# Side-chain swaps in a minibinder against a flagellar protein

The target is a flagellar basal-body/hook protein C-terminal domain-containing protein from Alphaproteobacteria, and the sequence used may be a single domain of it. Its binding site is largely helical, with small and aliphatic side chains lying among polar and charged ones. The binder is a helical miniprotein of 64 residues.

Target sequence: MAASKKASVAASNIANADSVGSTNPSDPNQAYSAKTTQDVSVAGGGVNTVVLNRTPPFVPSYEPDSPFANTDGMVNSPNVNLDEELITTKMAENSYQANLMALKTSLRMQDTLQKALDTKS

Starting binder: SYDRRVAIKIAKKLEKAKTLKELNDLADEIEADLEDPDLSKDAKEILFEFLMLTVEKIKAIENQ

Co-folded model of the target and the binder:
Amino acid sequence: MAASKKASVAASNIANADSVGSTNPSDPNQAYSAKTTQDVSVAGGGVNTVVLNRTPPFVPSYEPDSPFANTDGMVNSPNVNLDEELITTKMAENSYQANLMALKTSLRMQDTLQKALDTKS
Amino acid sequence: SYDRRVAIKIAKKLEKAKTLKELNDLADEIEADLEDPDLSKDAKEILFEFLMLTVEKIKAIENQ
Repeated sequence: MAASKKASVAASNIANADSVGSTNPSDPNQAYSAKTTQDVSVAGGGVNTVVLNRTPPFVPSYEPDSPFANTDGMVNSPNVNLDEELITTKMAENSYQANLMALKTSLRMQDTLQKALDTKS
Repeated sequence: SYDRRVAIKIAKKLEKAKTLKELNDLADEIEADLEDPDLSKDAKEILFEFLMLTVEKIKAIENQ
């Protein structure tokens, strides 16, 4: 649950790491706001994971060839450290093989259903 | 690096995929990449997590 949300946030940051935008806050072409997670304790034990914007969510970067660059050649670039995001998405090694088996079983059921539907179309 | 390029490729496709067909095609692509001997163990662990996210999206659509 919490690991899945952290992985989902990391995947989104990775996918949008180059989604730069205008430095003008009135421009509709805004940069992607990088995300982070925070674990919070809940009553009865356990952890809830909440998604937050990073502070800052993006930073100035020199990209004069960007269509979003201002006259100084500057854009806002998402505040994403790609190496850190990739590390965050790793699954714990001791659960990897069990999860792969369960996932392959789920995908095989999807494939069986898809083939049944194809025979009707 | 090769590891990073593959991980970024999959992450971008996962962000874009909206239809059941797109998600199933992505799941097949990730499974193929998991068999690539040139990917490191760390990269394959990342890709497996992306596969889990892809399957979760497929299940969400099918449960509508």

Every structure and every effect on binding here is a computational judgment of a predicted interface, not a measurement.

At the start, binder helix 1 lies against target I14, A15 and L86, while helix 3 meets target A7, S8, A11, T89 and their neighbors. This design is the first running best, and a swap is carried forward only if it improves the prediction.

## 1. A11L

A11L, in binder helix 1, gives a poorer predicted binder than the start. The original alanine rests against target I14 and A15, whereas the leucine design cannot be placed reliably on the target. A methyl group probably fills the available space, leaving little room for a branched chain.

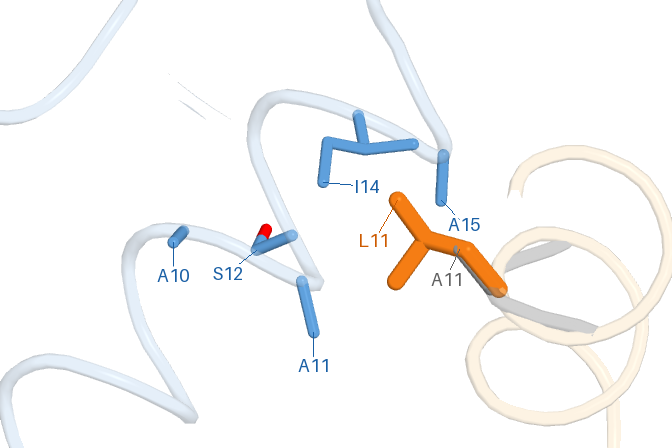
Binder swap A11L overlaid on the earlier pose, with the old side chain gray, the new one orange, and target A10, A11, S12, I14 and A15 blue. Here and below, any dashes link polar atoms that lie close in one sampled model; the description keeps to bonds found in a majority of the models.

## 2. E15D

With E15D in helix 1, predicted binding is essentially unchanged. The glutamate touches target A15 and hydrogen-bonds to target N16. Aspartate offers the same charge on a shorter arm, but the pose is too uncertain to tell whether those contacts survive. The binder keeps E15.

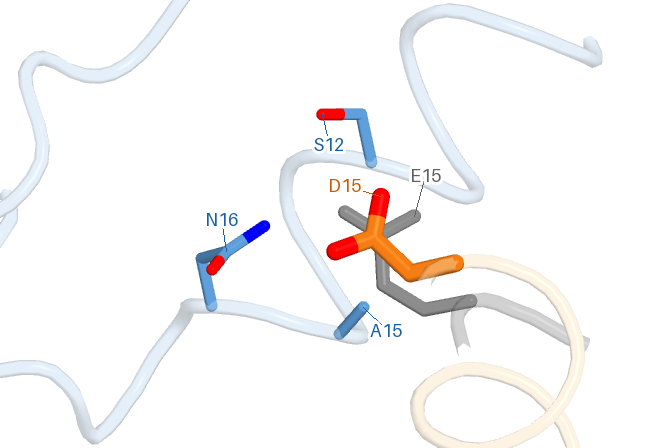
Binder swap E15D beside target S12, A15 and N16.

## 3. A11M

The swap A11M is expected to hurt binding. Alanine's fit against target I14 and A15 gives way to a complex with no dependable geometry. Methionine is unbranched and more flexible than leucine, yet it also loses ground, which suggests that volume matters more than shape here.

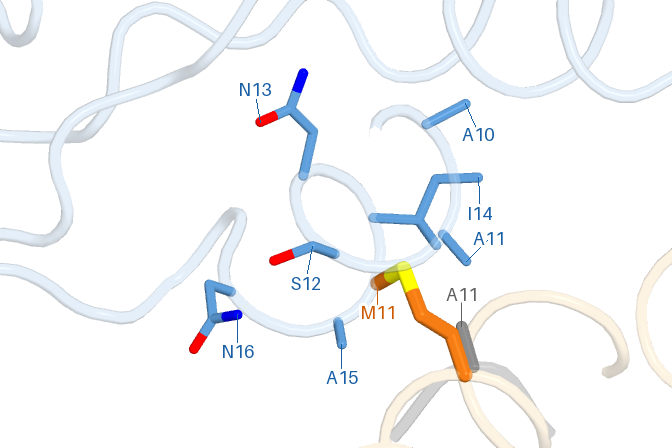
Binder swap A11M overlaid on the earlier pose, with target residues A10 through N16.

## 4. I8Y

I8Y, also in helix 1, is computed to be unfavorable. The isoleucine lies against target I14 and L82, an aliphatic patch that matches its chemistry. With tyrosine the binding mode is uncertain, perhaps because a long, rigid ring with a polar tip fits that patch badly.

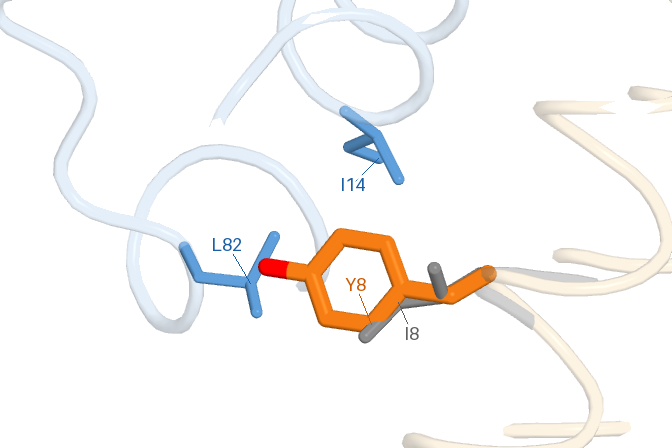
Binder swap I8Y overlaid on the earlier pose, near target I14 and L82.

## 5. E31K

Reversing a charge in helix 2 with E31K makes the modelled interface deteriorate. The glutamate has no consistent partner on the target, and the lysine design yields no trustworthy pose, so the contacts do not explain the loss. The start remains the running best.

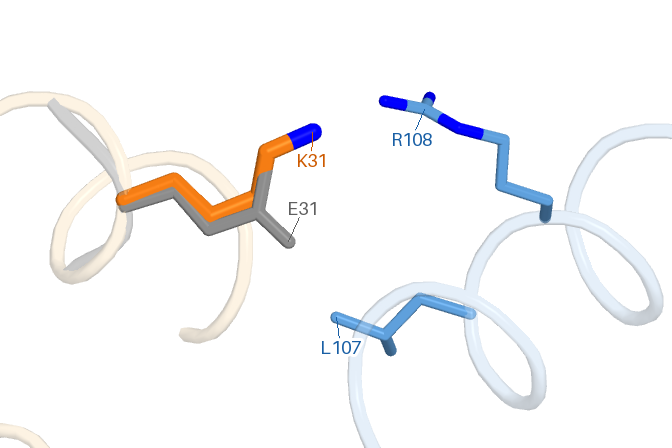
Binder swap E31K overlaid on the earlier pose, with target L107 and R108.

## 6. K59E

K59E, late in helix 3, produces a better predicted binder and becomes the running best. The lysine only grazes target S106, and the glutamate only grazes target L107.

The larger changes lie elsewhere. Binder D28 gains a salt bridge to target R108, binder E31 meets target M101, and binder E45 forms a backbone-to-backbone hydrogen bond with target M91. Binder I8 and F48 leave target L82 and Y96, respectively. A more negative binder surface may ease the approach to the region around target R108.

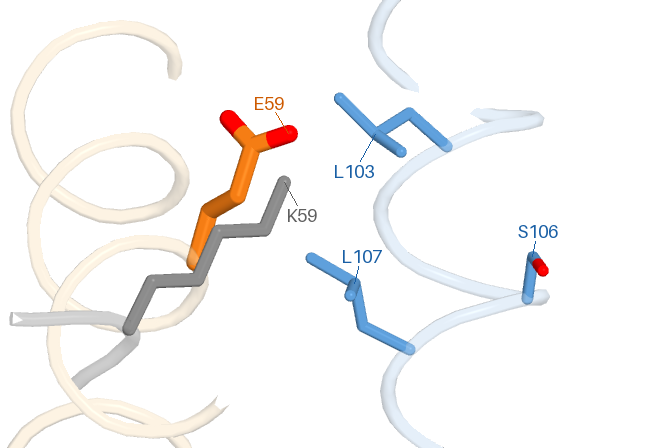
Binder swap K59E with target L103, S106 and L107.

## 7. A7I

The modelled interface improves when A7I is added to helix 1. Alanine scarcely reaches target L86, while isoleucine packs against it, plausibly filling a hydrophobic gap.

The pose also moves. Binder R4 comes against target L86, and target R108 gains a hydrogen bond with binder N24 and a salt bridge with binder E31. In exchange, E31 leaves target M101 and K104, and binder E45 leaves target K90. The running best now carries A7I/K59E.

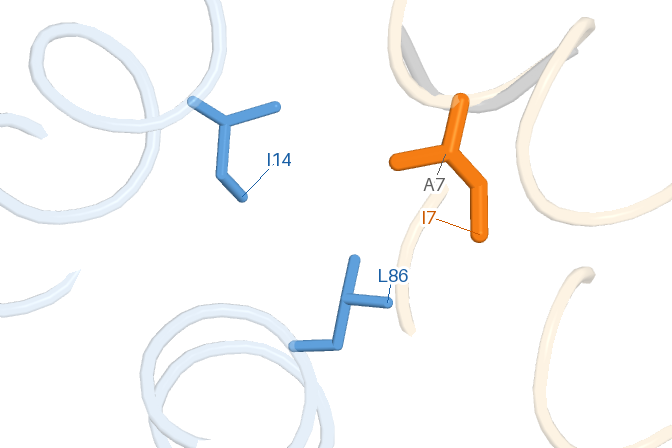
Binder swap A7I near target I14 and L86, with the previous binder overlaid on the new pose.

## 8. E59W

The E59W design is expected to be a weaker binder. In the running best, binder E59 now lies against target K104 and forms a salt bridge with it. Tryptophan finds no lasting partner, and binder M52 loses its contact with target T105. Since glutamate outperforms both lysine and tryptophan, negative charge appears more useful here than bulk.

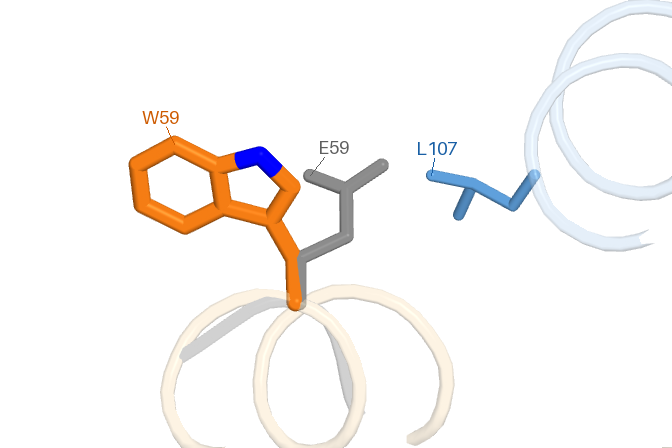
Binder swap E59W near target L107, with the previous binder overlaid on the new pose.

## 9. L34Y

L34Y, in helix 2, is computed to be about neutral and is not carried forward. Leucine and tyrosine both rest on target M109, which seems to accept either an aliphatic or an aromatic neighbor. Other changes may cancel out: binder R4 trades target L86 for L82, binder E31 gains packing with target R108, and binder V55 parts from target T105.

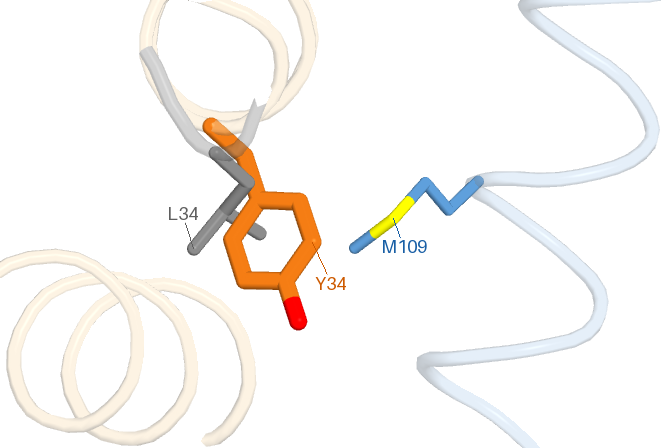
Binder swap L34Y beside target M109.

## 10. A11R

A11R makes a far poorer predicted binder. The close approach of alanine to target I14 and A15 is replaced by an unresolved binding mode. Arginine would bring both length and charge into a snug, nonpolar spot. Together with leucine and methionine, it points to a tight size limit at binder position 11.

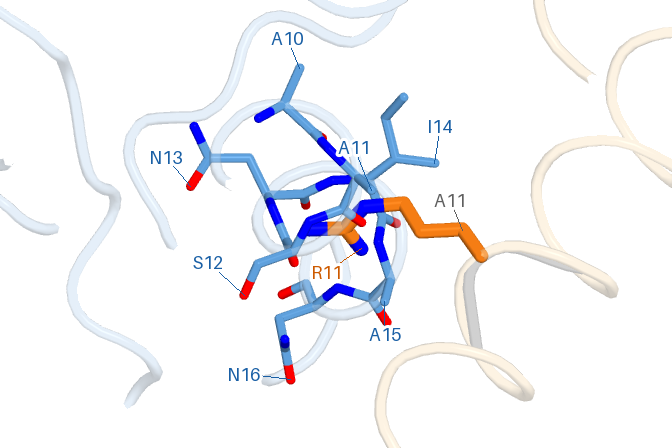
Binder swap A11R overlaid on the earlier pose, with target residues A10 through N16.

## 11. I7V

Shortening a helix 1 side chain with I7V is computed to be strongly unfavorable. Valine still touches target L86, but the binder repositions. Although binder I8 regains target L82, binder E15 loses its hydrogen bond and packing with target S12, and binder N24 loses its hydrogen bond to target R108. Isoleucine's extra reach over valine and alanine may set a spacing that suits distant polar contacts.

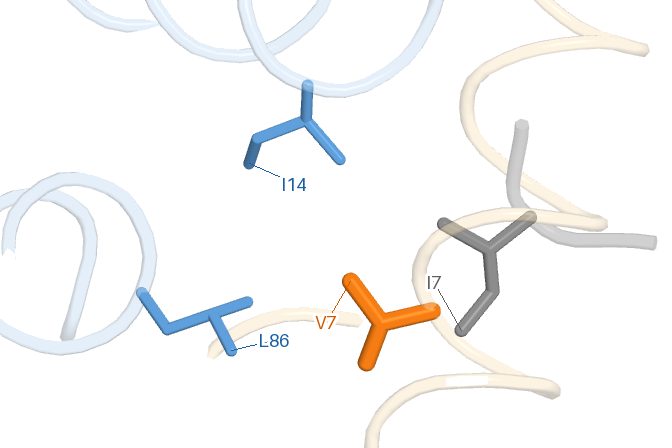
Binder swap I7V with target I14 and L86.

## 12. L51P

With L51P in helix 3, the modelled interface deteriorates sharply. The leucine lies against target T105 and M109, while the proline design has no well-defined placement. Proline lacks the amide hydrogen needed for helical hydrogen bonding, so it probably distorts this central helix as well as removing nonpolar surface.

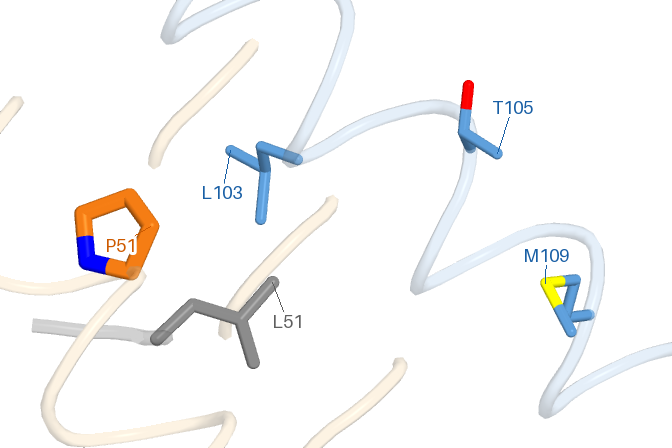
Binder swap L51P with target L103, T105 and M109.

## 13. L53H

L53H, in the same helix, is expected to hurt binding severely. Leucine covers target A7 and S8, whose small side chains let a neighboring helix come close. No reliable complex emerges with histidine. Its flat, polar ring may fit poorly there and be costly to bury without suitable hydrogen-bond partners.

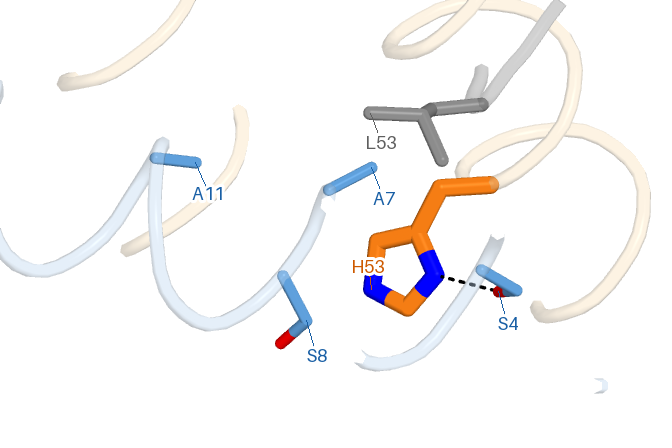
Binder swap L53H with target S4, A7, S8 and A11.

## 14. E49Y

The design with E49Y in helix 3 is expected to be a much weaker binder. Glutamate touches target T89, and tyrosine keeps that contact while also reaching target A92. However, the neighboring binder residue F50 loses its hold on T89. The ring may crowd the helices, though these modest contact changes do not fully explain so large a loss.

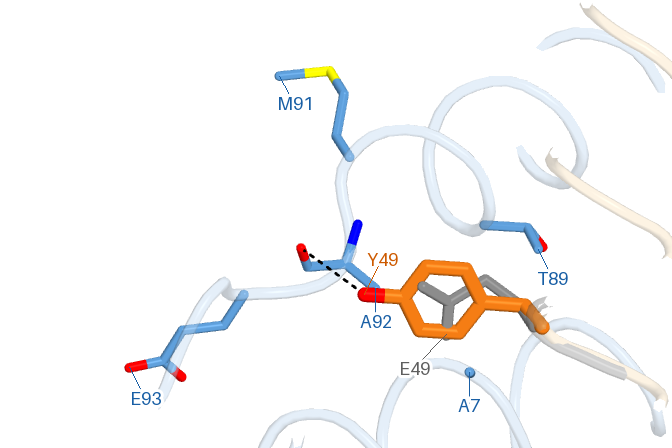
Binder swap E49Y with target A7, T89, M91, A92 and E93.

## 15. F50I

F50I is computed to be highly unfavorable. From helix 3, the phenylalanine spans target A11 and T89, linking distant stretches of the target chain. With isoleucine the binder's position becomes uncertain. A shorter, β-branched side chain probably cannot fill the same space, even though it is also hydrophobic.

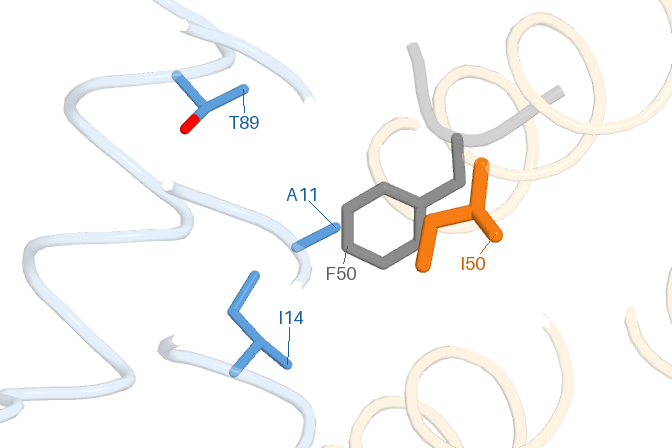
Binder swap F50I with target A11, I14 and T89.

## 16. E31K

E31K, now made in the A7I/K59E background, again gives a poorer predicted binder. Here the glutamate has a defined role: it forms a salt bridge with target R108, touches target M109 and hydrogen-bonds to target T112. Lysine keeps none of these.

As the pose shifts, binder N24 and D28 also lose R108, and binder F48 leaves target A102. Binder E49 gains contact with target A7, but binder E45 moves against the like-charged target E93. Repulsion between the new lysine and R108 is a plausible trigger.

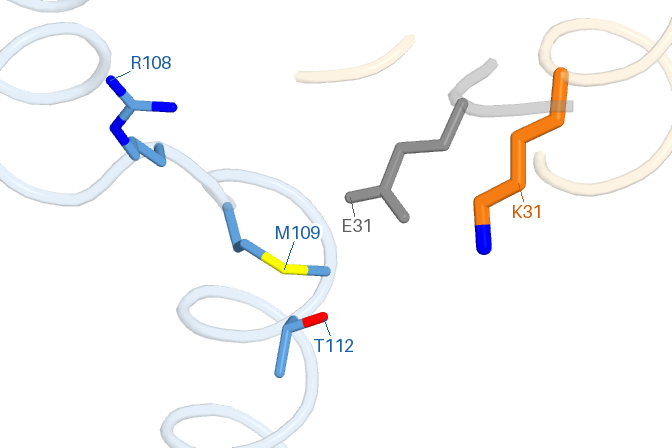
Binder swap E31K with target R108, M109 and T112.

## 17. E49V

E49V is expected to help binding, and it joins A7I/K59E in the running best. Where glutamate touches only target T89, valine nestles against target T89, E93 and Y96.

The binder resettles, bringing its M52 against target Y96 and its E56 into a hydrogen bond with that tyrosine. Binder R4 moves from target L86 to L82, while binder E31 and D42 lose packing with target M109 and K90, respectively. Removing an acid near target E93 may contribute, but tyrosine removes it too, so valine's compact nonpolar shape is the likelier distinction.

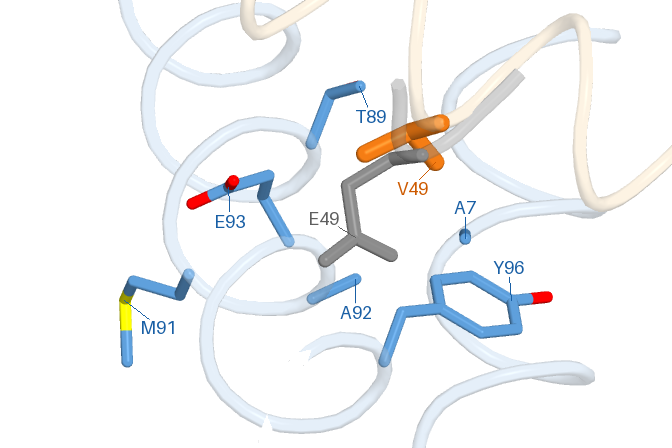
Binder swap E49V with target A7, T89, M91, A92, E93 and Y96.

## 18. N24D

N24D, in helix 2, leaves the modelled interface about as good as before and is not kept. Asparagine hydrogen-bonds to target R108, whereas aspartate makes no persistent contact despite its complementary charge. Binder F48 meanwhile gains contact with target L113. Either the hydrogen bond contributes little or the new packing offsets its loss.

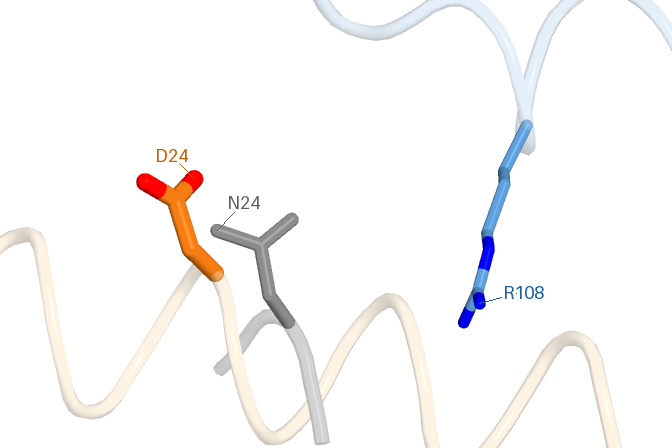
Binder swap N24D near target R108.

## What the target asks of a binder

The best design overall is design 17, carrying A7I/E49V/K59E. It is a far better predicted binder than the start, and its interface is modelled with confidence.

Final binder: SYDRRVIIKIAKKLEKAKTLKELNDLADEIEADLEDPDLSKDAKEILFVFLMLTVEKIEAIENQ

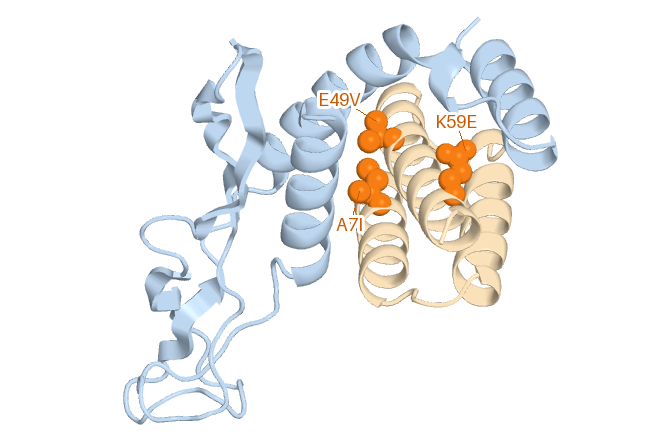
The final complex, with the target pale blue, the binder pale orange and the side chains changed by A7I/E49V/K59E as orange spheres.

The predictions favor a nonpolar core of closely matched sizes. On binder helix 1, that means isoleucine at position 7 against target L86, isoleucine over tyrosine at 8, and alanine at 11 against target I14 and A15. On helix 3, it means a compact valine at 49 against target T89, E93 and Y96, phenylalanine at 50 over target A11, and leucine at 53 over target A7 and S8.

Around this core, the models favor complementary charge. Binder D28 and E31 pair with target R108, and glutamate is the best residue tried at binder position 59, although it is not among the final contacts. Binder R4, K12 and D42 form salt bridges with target D83, D18 and K90, respectively, but no swap tests their worth. Binder positions 15, 24 and 34 each tolerate the alternative tried.

The changes predicted to be worth avoiding in the binder are a large side chain at 11, a shorter one at 7, tyrosine at 49, isoleucine in place of the ring at 50, proline at 51, histidine at 53, and positive charge at 31 or 59.